How does a binder grip a surface that offers only a little grease among many polar groups? At this site on a limonene-1,2-epoxide hydrolase domain-containing protein from Novosphingobium sp. PC22D, a loop of leucines and prolines lies beside a helix bearing alanines, a tyrosine and several hydrogen-bonding side chains, with charged residues nearby. A binder has to cover the nonpolar parts while finding partners for the polar groups it takes out of water.

Target sequence: MKPPDERVALVEAFCEAWSGPDWERIEALLAAEILYLNGPLPPLRGHAAVMNYLQSAGPFDAVRWDILHIARRGDTVLTERVDRMWMDGRTVALPIMGAFRLENGLIAEWRDYFDLASYRAQQTAVD

Starting minibinder, 89 residues: MTKEELKESLKEIFEIYADEFDGDDLAFLFDNIVYIFVNNGNKSTFSEFTDEDIRQILLVYKVQYGMSEKMKKDVEKVVFKYKKEKKKQ

This is the structural model for those sequences.
């Protein structure tokens, strides 16, 4: 039995931190010069920009990121997941392919790929 | 400029541009901007929040919610004015 991969465990912990969301834990796992690519949206660089943007999306009634598959090559962890968010009677379940490049035990690059039109349609749907 | 004055200035801008938005996008955008610049801006994060950080976020919102370039510049102007005046304290 091989030992647990620390990089995979770090990304699993990051996804789990969203279940609160636990902003203190999320903040602690991002590098100072993090690059965040959020699907087709323009990139964000820098810890302050990324954290302020992420926190602006709430408040949530609940959040759960379900990892379906996870893999690693070198310092990059890849995830297939469904990001679930419940807000004010609305439900979003967004399939995402993510890539996390780690450096010095922190997330240095976070790239999510998803369908923006699907996300926006779900944000406005009732029932 | 106070936080309350910043929020009111942002509200006035949003009222000017409201007809350019469909559905809930105007409300989502306003809540996001108020969170970042009014509610979080007094926690040390805004004082460390560079002009480039602000430009990056507003560019994301421009694409995400369909904010016009003119509206983006009006929002930038008010936020940069607030930030500049806060540094003079």
């Amino acid at each position: 039995m091989k030992p647990p991969d620390e990089r995979v465990a770090l990304v699993e912990a990051f996804c789990e931190a969203w279940s609160g969301p636990d902003w203190e834990r999320i903040e602690a796992l991002l590098a100072a010069e993090i690059l965040y690519l959020n699907g087709p949206l323009p990139p964000l660089r820098g810890h302050a920009a990324v954290m302020n943007y992420l926190q602006s999306a709430g408040p949530f009634d609940a959040v759960r990121w379900d990892i379906l598959h996870i893999a690693r090559r070198g310092d990059t962890v890849l995830t297939e997941r469904v990001d679930r968010m419940w807000m004010d009677g609305r439900t979003v379940a967004l399939p995402i392919m993510g890539a996390f490049r780690l450096e010095n035990g922190l997330i240095a690059e976070w790239r999510d790929y998803f369908d923006l039109a699907s996300y926006r349609a779900q944000q406005t749907a009732v029932d | 400029m106070t936080k309350e004055e910043l929020k009111e200035s942002l509200k006035e801008i949003f009222e000017i541009y409201a007809d350019e938005f469909d559905g809930d996008d105007l409300a989502f955008l306003f809540d996001n901007i108020v969170y970042i610049f009014v509610n979080n801006g007094n926690k040390s994060t805004f004082s460390e929040f560079t002009d480039e950080d602000i430009r990056q976020i507003l560019l994301v919102y421009k694409v995400q919610y369909g904010m016009s370039e003119k509206m983006k510049k009006d929002v930038e102007k008010v936020v940069f004015k607030y930030k500049k005046e806060k540094k003079k304290q």

Every structure and effect described here was predicted, with no input from binding measurements. Each design was made from, and compared with, the best one so far, called the baseline.

## Design 1: D25→Y

D25, on the binder's second helix, formed a salt bridge with target R120. Replacing it with tyrosine was expected to reduce affinity greatly. The variant could not be placed reliably on the target, plausibly because a neutral, bulky ring could not stand in for the charge pair.

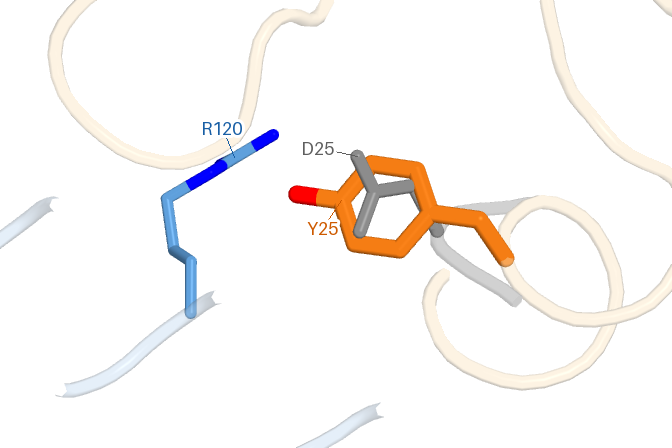
D25→Y laid onto the earlier pose near target R120, with the old side chain gray, the new one orange and the target blue. Throughout, dashed lines are the polar contacts of just the one model drawn; some don't hold up in repeat predictions, and the text doesn't count them.

## Design 2: Y35→N/N40→Q

Farther along that helix, Y35 rested against target Q55 and S56, while N40 had no lasting contact. Together, these edits were expected to leave affinity about the same. N35 hydrogen-bonded to the backbone of target S56 and G58, and Q40 only grazed the surface. New polar bonds may have offset the lost ring packing.

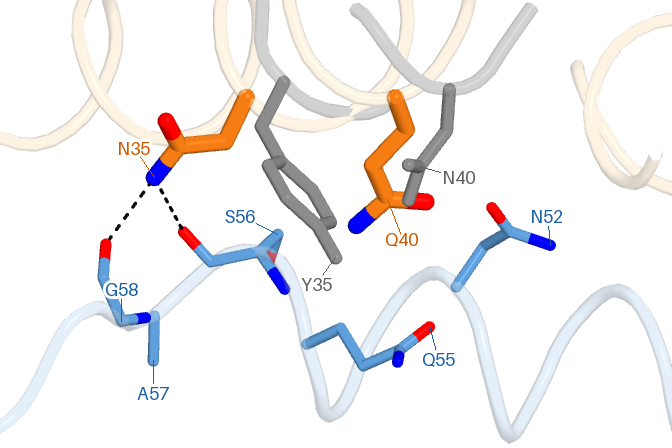
Y35→N/N40→Q beside target N52, Q55, S56, A57 and G58.

## Design 3: D22→E/Y65→F

Binder loop residue D22 made no consistent contact, and Y65, on the fourth helix, brushed target R120. This pair was expected to enhance affinity and became the baseline.

Neither new side chain held a steady contact, so local interactions did not explain the gain or single out an edit. Elsewhere, binder N32 gained a hydrogen bond to target S56, and binder K43 a backbone hydrogen bond with target N52.

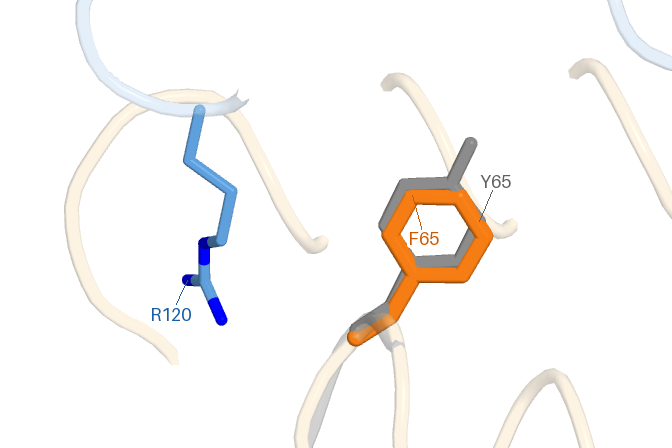
Y65→F near target R120.

## Design 4: F46→L

F46, on the binder's third helix, lay against target E27 and H47. Leucine here was expected to reduce affinity sharply. It met target M51 instead, and binder N42 and K43 lost their hydrogen bonds with target N52. The larger ring may have held this stretch in position.

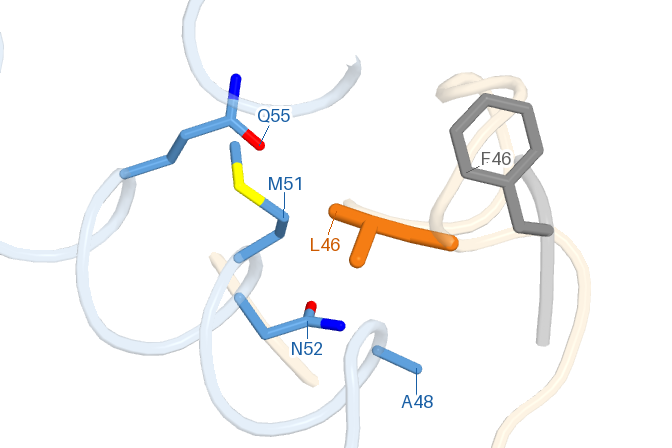
F46→L with target A48, M51, N52 and Q55, the old binder laid onto the new pose.

## Design 5: T45→N

Next door, T45 packed against target E27 and made both side-chain and backbone hydrogen bonds with it. The edit was expected to reduce affinity. N45 found no stable partner, and binder K43 let go of target N52 and Q55. Asparagine is polar too, but its amide probably could not reproduce the geometry of threonine's hydroxyl.

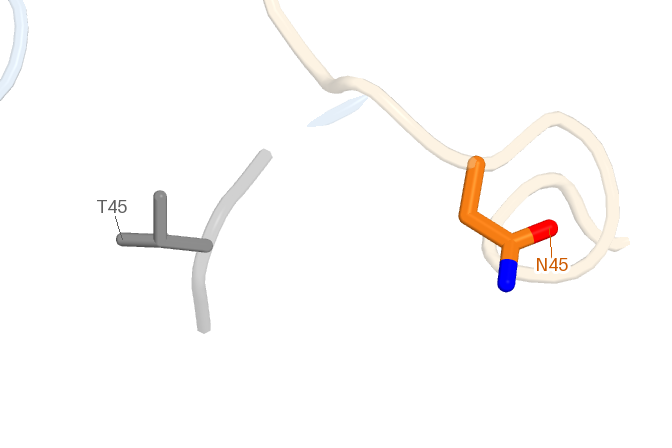
T45→N, with the old binder laid onto the new pose.

## Design 6: F49→L

F49, in the loop before the binder's fourth helix, covered target A48 and N52. The change to leucine was expected to enhance affinity, and it joined D22→E/Y65→F in the baseline.

L49 kept both partners. Around target N52, binder I36 regained its packing while K43 withdrew, and binder Y35 gained a hydrogen bond to target Q55. A smaller nonpolar side chain may have let its neighbours settle more comfortably.

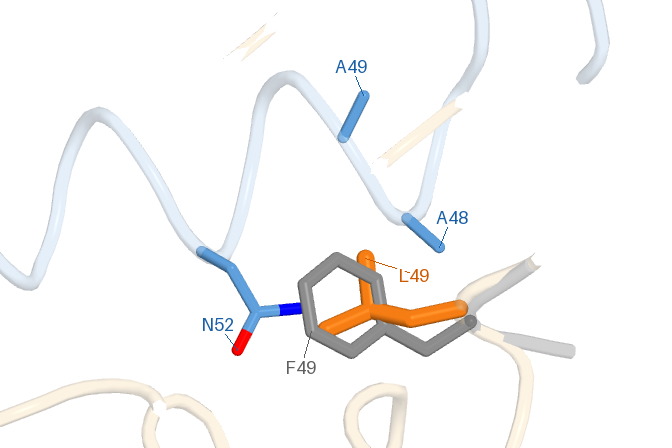
F49→L beside target A48, A49 and N52.

## Design 7: F46→W/Q64→S

In this baseline, F46 only skimmed target N52. Q64, on the fourth helix, touched target L41, hydrogen-bonded to target Y53 and shared a backbone hydrogen bond with target R120. The two edits were expected to reduce affinity greatly, and no dependable binding arrangement emerged. Serine may have been too short or tryptophan too bulky, but their effects could not be separated.

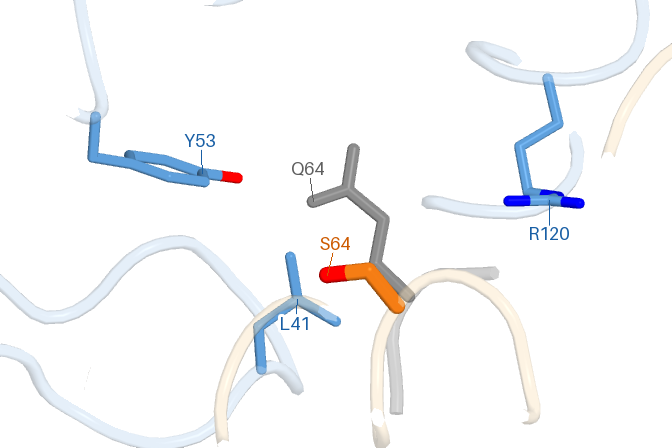
Q64→S laid onto the earlier pose, with target L41, Y53 and R120.

## Design 8: I36→A

I36, on the second helix, sat against target N52 and S56. Little change in affinity was expected from trimming it to alanine, and the baseline stayed. A36 made backbone hydrogen bonds with the same two residues, perhaps compensating for its lost bulk and for binder N32 releasing target S56.

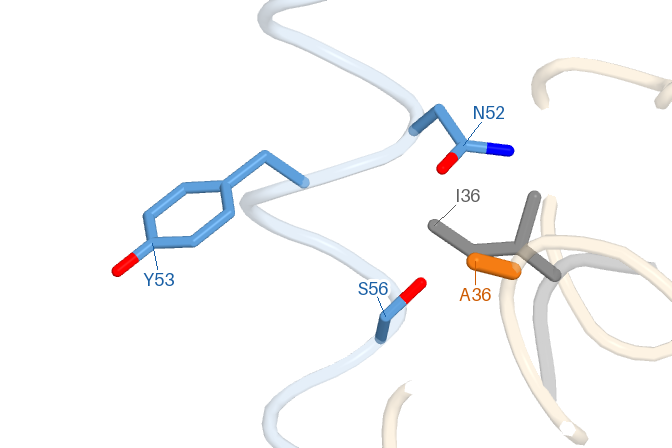
I36→A beside target N52, Y53 and S56.

## Design 9: Q64→Y/F65→M

Binder Q64 linked target L41, Y53 and R120, whereas F65 merely grazed that arginine. Editing both was expected to reduce affinity severely. The complex could not be modelled with confidence. A rigid ring may not have fitted the glutamine's space, though methionine could also have contributed.

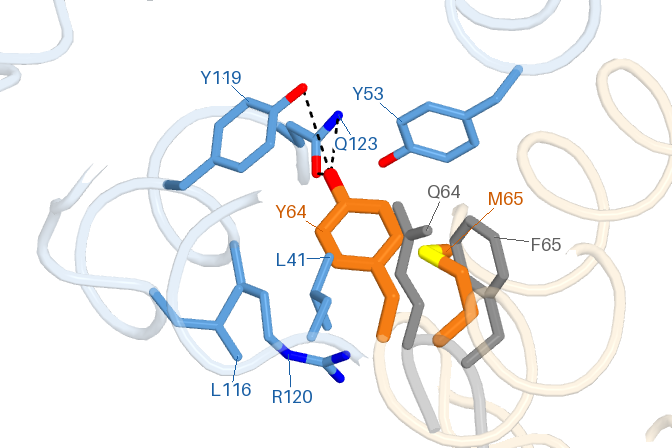
Q64→Y/F65→M with target L41, Y53, L116, Y119, R120 and Q123.

## Design 10: N32→F

N32, on the second helix, both touched and hydrogen-bonded to target S56. Phenylalanine was expected to reduce affinity. Its ring lay on target S56 and A57 but offered the serine hydroxyl no comparable partner, a likely cost. Binder Y35 also lost its bond to target Q55.

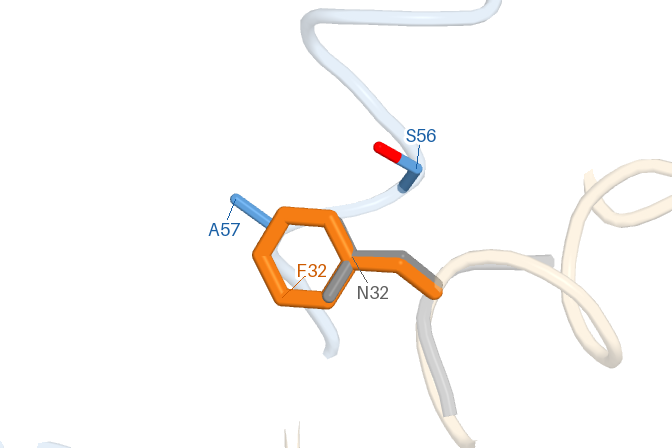
N32→F beside target S56 and A57.

## Design 11: I57→Q

From the fourth helix, I57 made a nonpolar contact with target A49. A large reduction in affinity was expected with glutamine. Q57 hydrogen-bonded to target N52 and leaned on target Y53, but binder Y35, N42 and S44 all lost hydrogen bonds. The new bond probably could not repay that disruption and the cost of burying an amide.

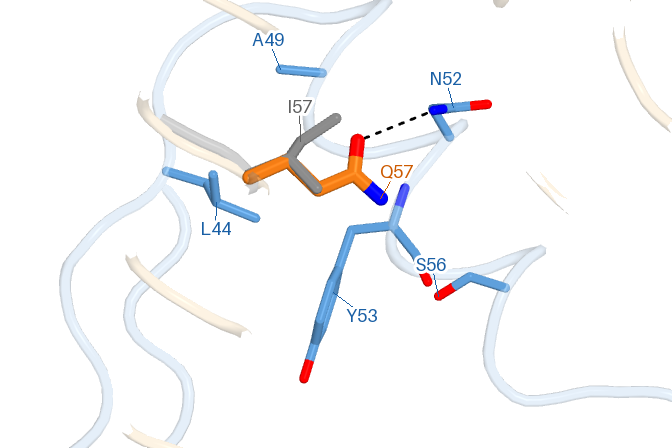
I57→Q among target L44, A49, N52, Y53 and S56.

## Design 12: E48→D/F65→N

Both binder residues were peripheral: E48, on the third helix, brushed target A48, and F65 brushed target R120. The combination was expected to reduce affinity greatly.

The replacements made similarly faint contacts, but the salt bridge from binder D25 to target R120 disappeared, as did hydrogen bonds to target Q55 and S56. The damage seemed indirect and could not be assigned to either edit.

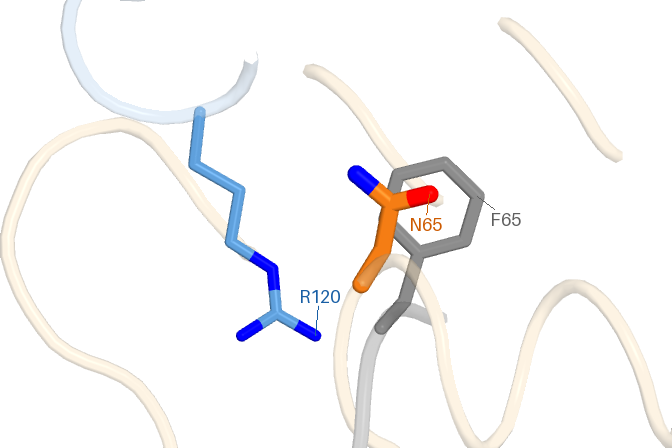
F65→N near target R120.

## Design 13: I36→A/I57→T

These edits shortened two binder isoleucines, I36 against target N52 and S56, and I57 against target A49. They were expected to reduce affinity. A36 made a backbone hydrogen bond with target N52, while T57 scarcely reached target L44, A49 and N52. Since I36→A alone had been roughly neutral, the smaller, more polar residue at 57 was the likelier cause.

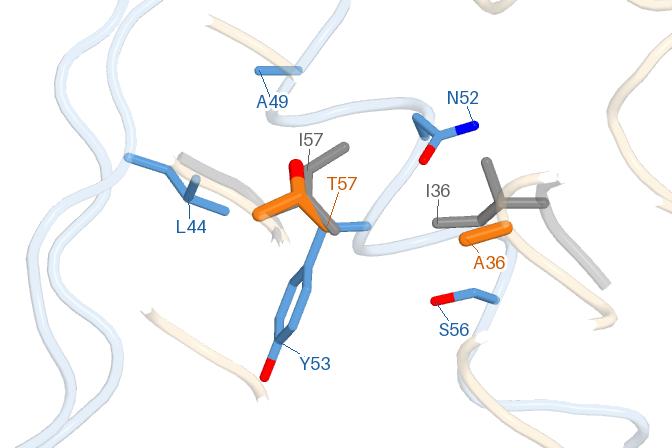
I36→A/I57→T with target L44, A49, N52, Y53 and S56.

## Design 14: F65→E

Binder F65 had only glancing contact with target R120. Putting glutamate there was expected to reduce affinity sharply. Despite its charge, E65 formed no salt bridge and just skimmed target R120 and Q123. Binder N32 lost its hold on target S56, and binder Q56 on target L44. The ring may have supported the binder's own structure, though its target contacts could not show this.

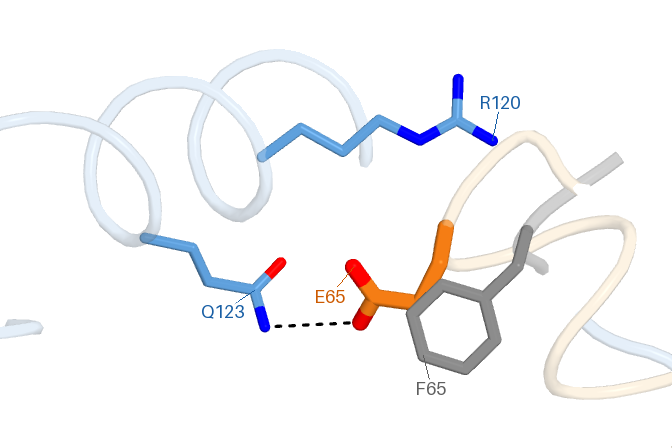
F65→E near target R120 and Q123.

## Design 15: F28→Y/N42→Y

F28, on the second helix, rested on target Q123. Binder loop residue N42 touched target M51 and Q55 and made hydrogen bonds with target N52 and Q55. The two tyrosines were expected to reduce affinity.

Y28 hydrogen-bonded to target R90, and Y42 spread across target W23, E27 and Q55. Target E27 gained bonds to binder Y42 and K43 but lost one to S44. Such new polar contacts may have gained little over bonds to water, and neither edit could be blamed alone.

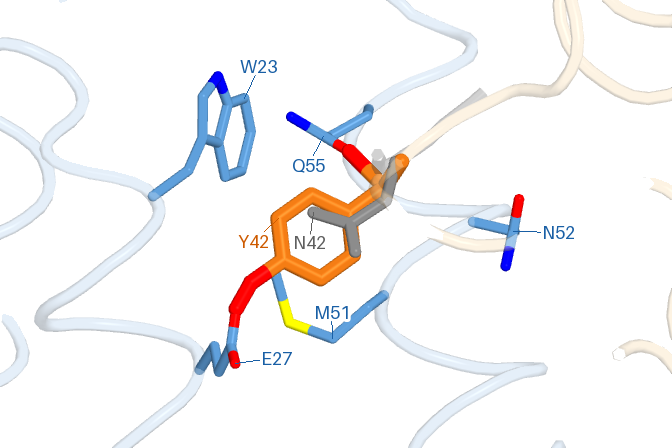
N42→Y with target W23, E27, M51, N52 and Q55.

## Design 16: I54→V/Q64→E

On the fourth helix, I54 had no regular target partner, while Q64 engaged target L41, Y53 and R120. Reduced affinity was expected for this pair. E64 preserved the glutamine's contacts, but hydrogen bonds to target E27, N52 and Q55 were lost elsewhere. Glutamate's similar shape probably kept the fit, while its charge may have been costly to bury. A role for valine remained possible.

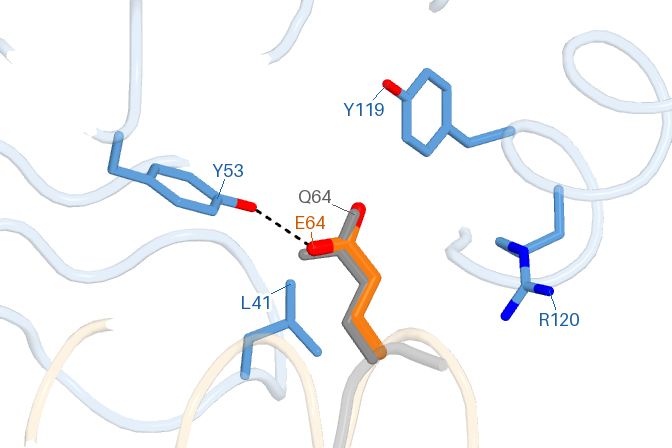
Q64→E beside target L41, Y53, Y119 and R120.

## Design 17: Q64→L

Here binder Q64, with its links to target L41, Y53 and R120, was edited alone. Leucine was expected to reduce affinity greatly, and the variant had no convincing placement. Its branched side chain could not hydrogen-bond to target Y53, suggesting that this position needed glutamine's reach and polar tip.

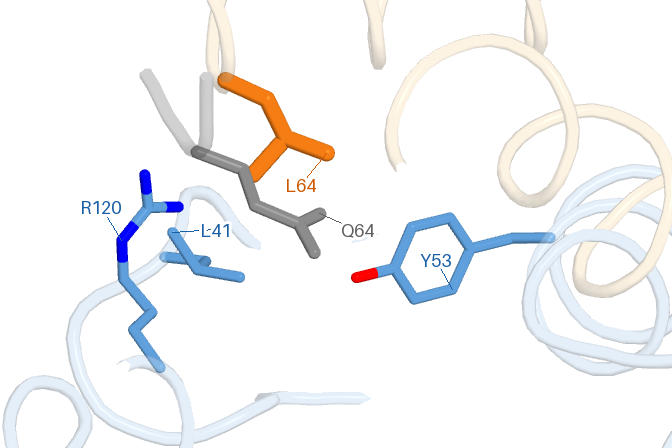
Q64→L laid onto the earlier pose, with target L41, Y53 and R120.

## Design 18: Y35→N/L59→N

Binder Y35 lay on target Q55 and S56, hydrogen-bonding to the former, and L59, on the fourth helix, covered target P42. The two asparagines were expected to enhance affinity and were carried forward.

N35 bonded to the backbone of target S56 and G58, while N59 hardly touched target P42. Binder T45 gained packing against target E27 and M51 as binder N42 lost contacts. A short amide plausibly suited the exposed backbone at the end of the target helix. However, Y35→N had been neutral alongside N40→Q on the starting design, so it could not take sole credit.

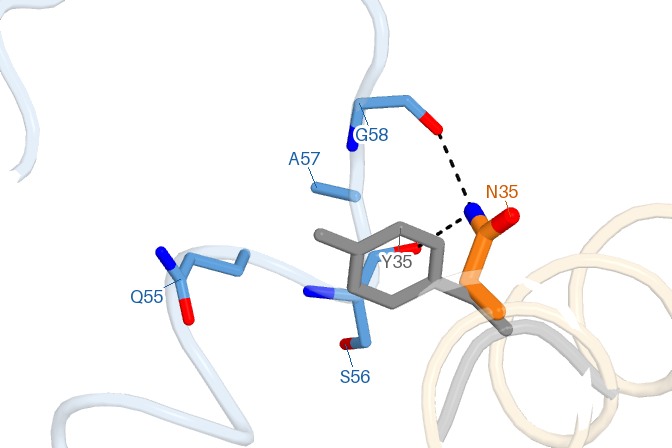
Y35→N beside target Q55, S56, A57 and G58.

## What this target wants

The best design carried D22→E/Y35→N/F49→L/L59→N/Y65→F. Its interface was predicted with confidence, and these edits together were expected to enhance affinity greatly over the start.

Final sequence: MTKEELKESLKEIFEIYADEFEGDDLAFLFDNIVNIFVNNGNKSTFSELTDEDIRQILNVYKVQFGMSEKMKKDVEKVVFKYKKEKKKQ

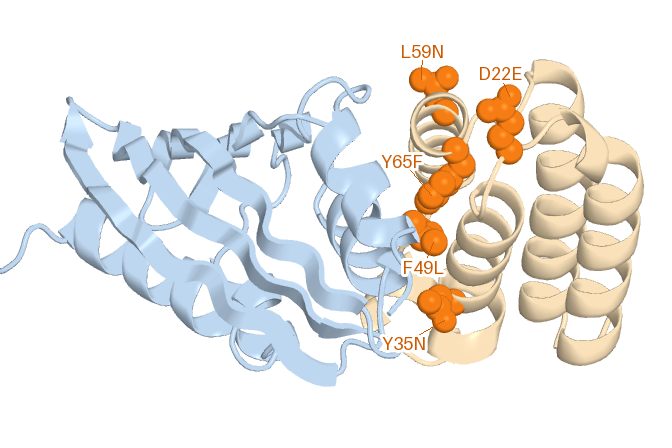
The final complex, with the target pale blue, the binder pale orange and side chains that differ from the start as orange spheres.

The predictions favored a compact nonpolar centre: binder I57, V60 and V63 over target L41, P42, L44, A49 and Y53, with leucine preferred to phenylalanine at binder position 49. Around it, they favored closely matched polar groups: an acid at binder 25 for target R120, glutamine at 64 for target Y53, and asparagine at 32 for target S56. Asparagine at binder 35 could pair with the target backbone, and position 36 tolerated alanine. Binder T45, F46 and F65 were best retained, although the two rings made no firm target contact in the final model.

The edits to avoid, by these predictions, were those that removed the charge at binder 25, made 57 polar, put a ring at 32 or an acid at 65, or replaced the glutamine at 64. New contacts were a poor guide by themselves, because they often came with losses elsewhere in the interface.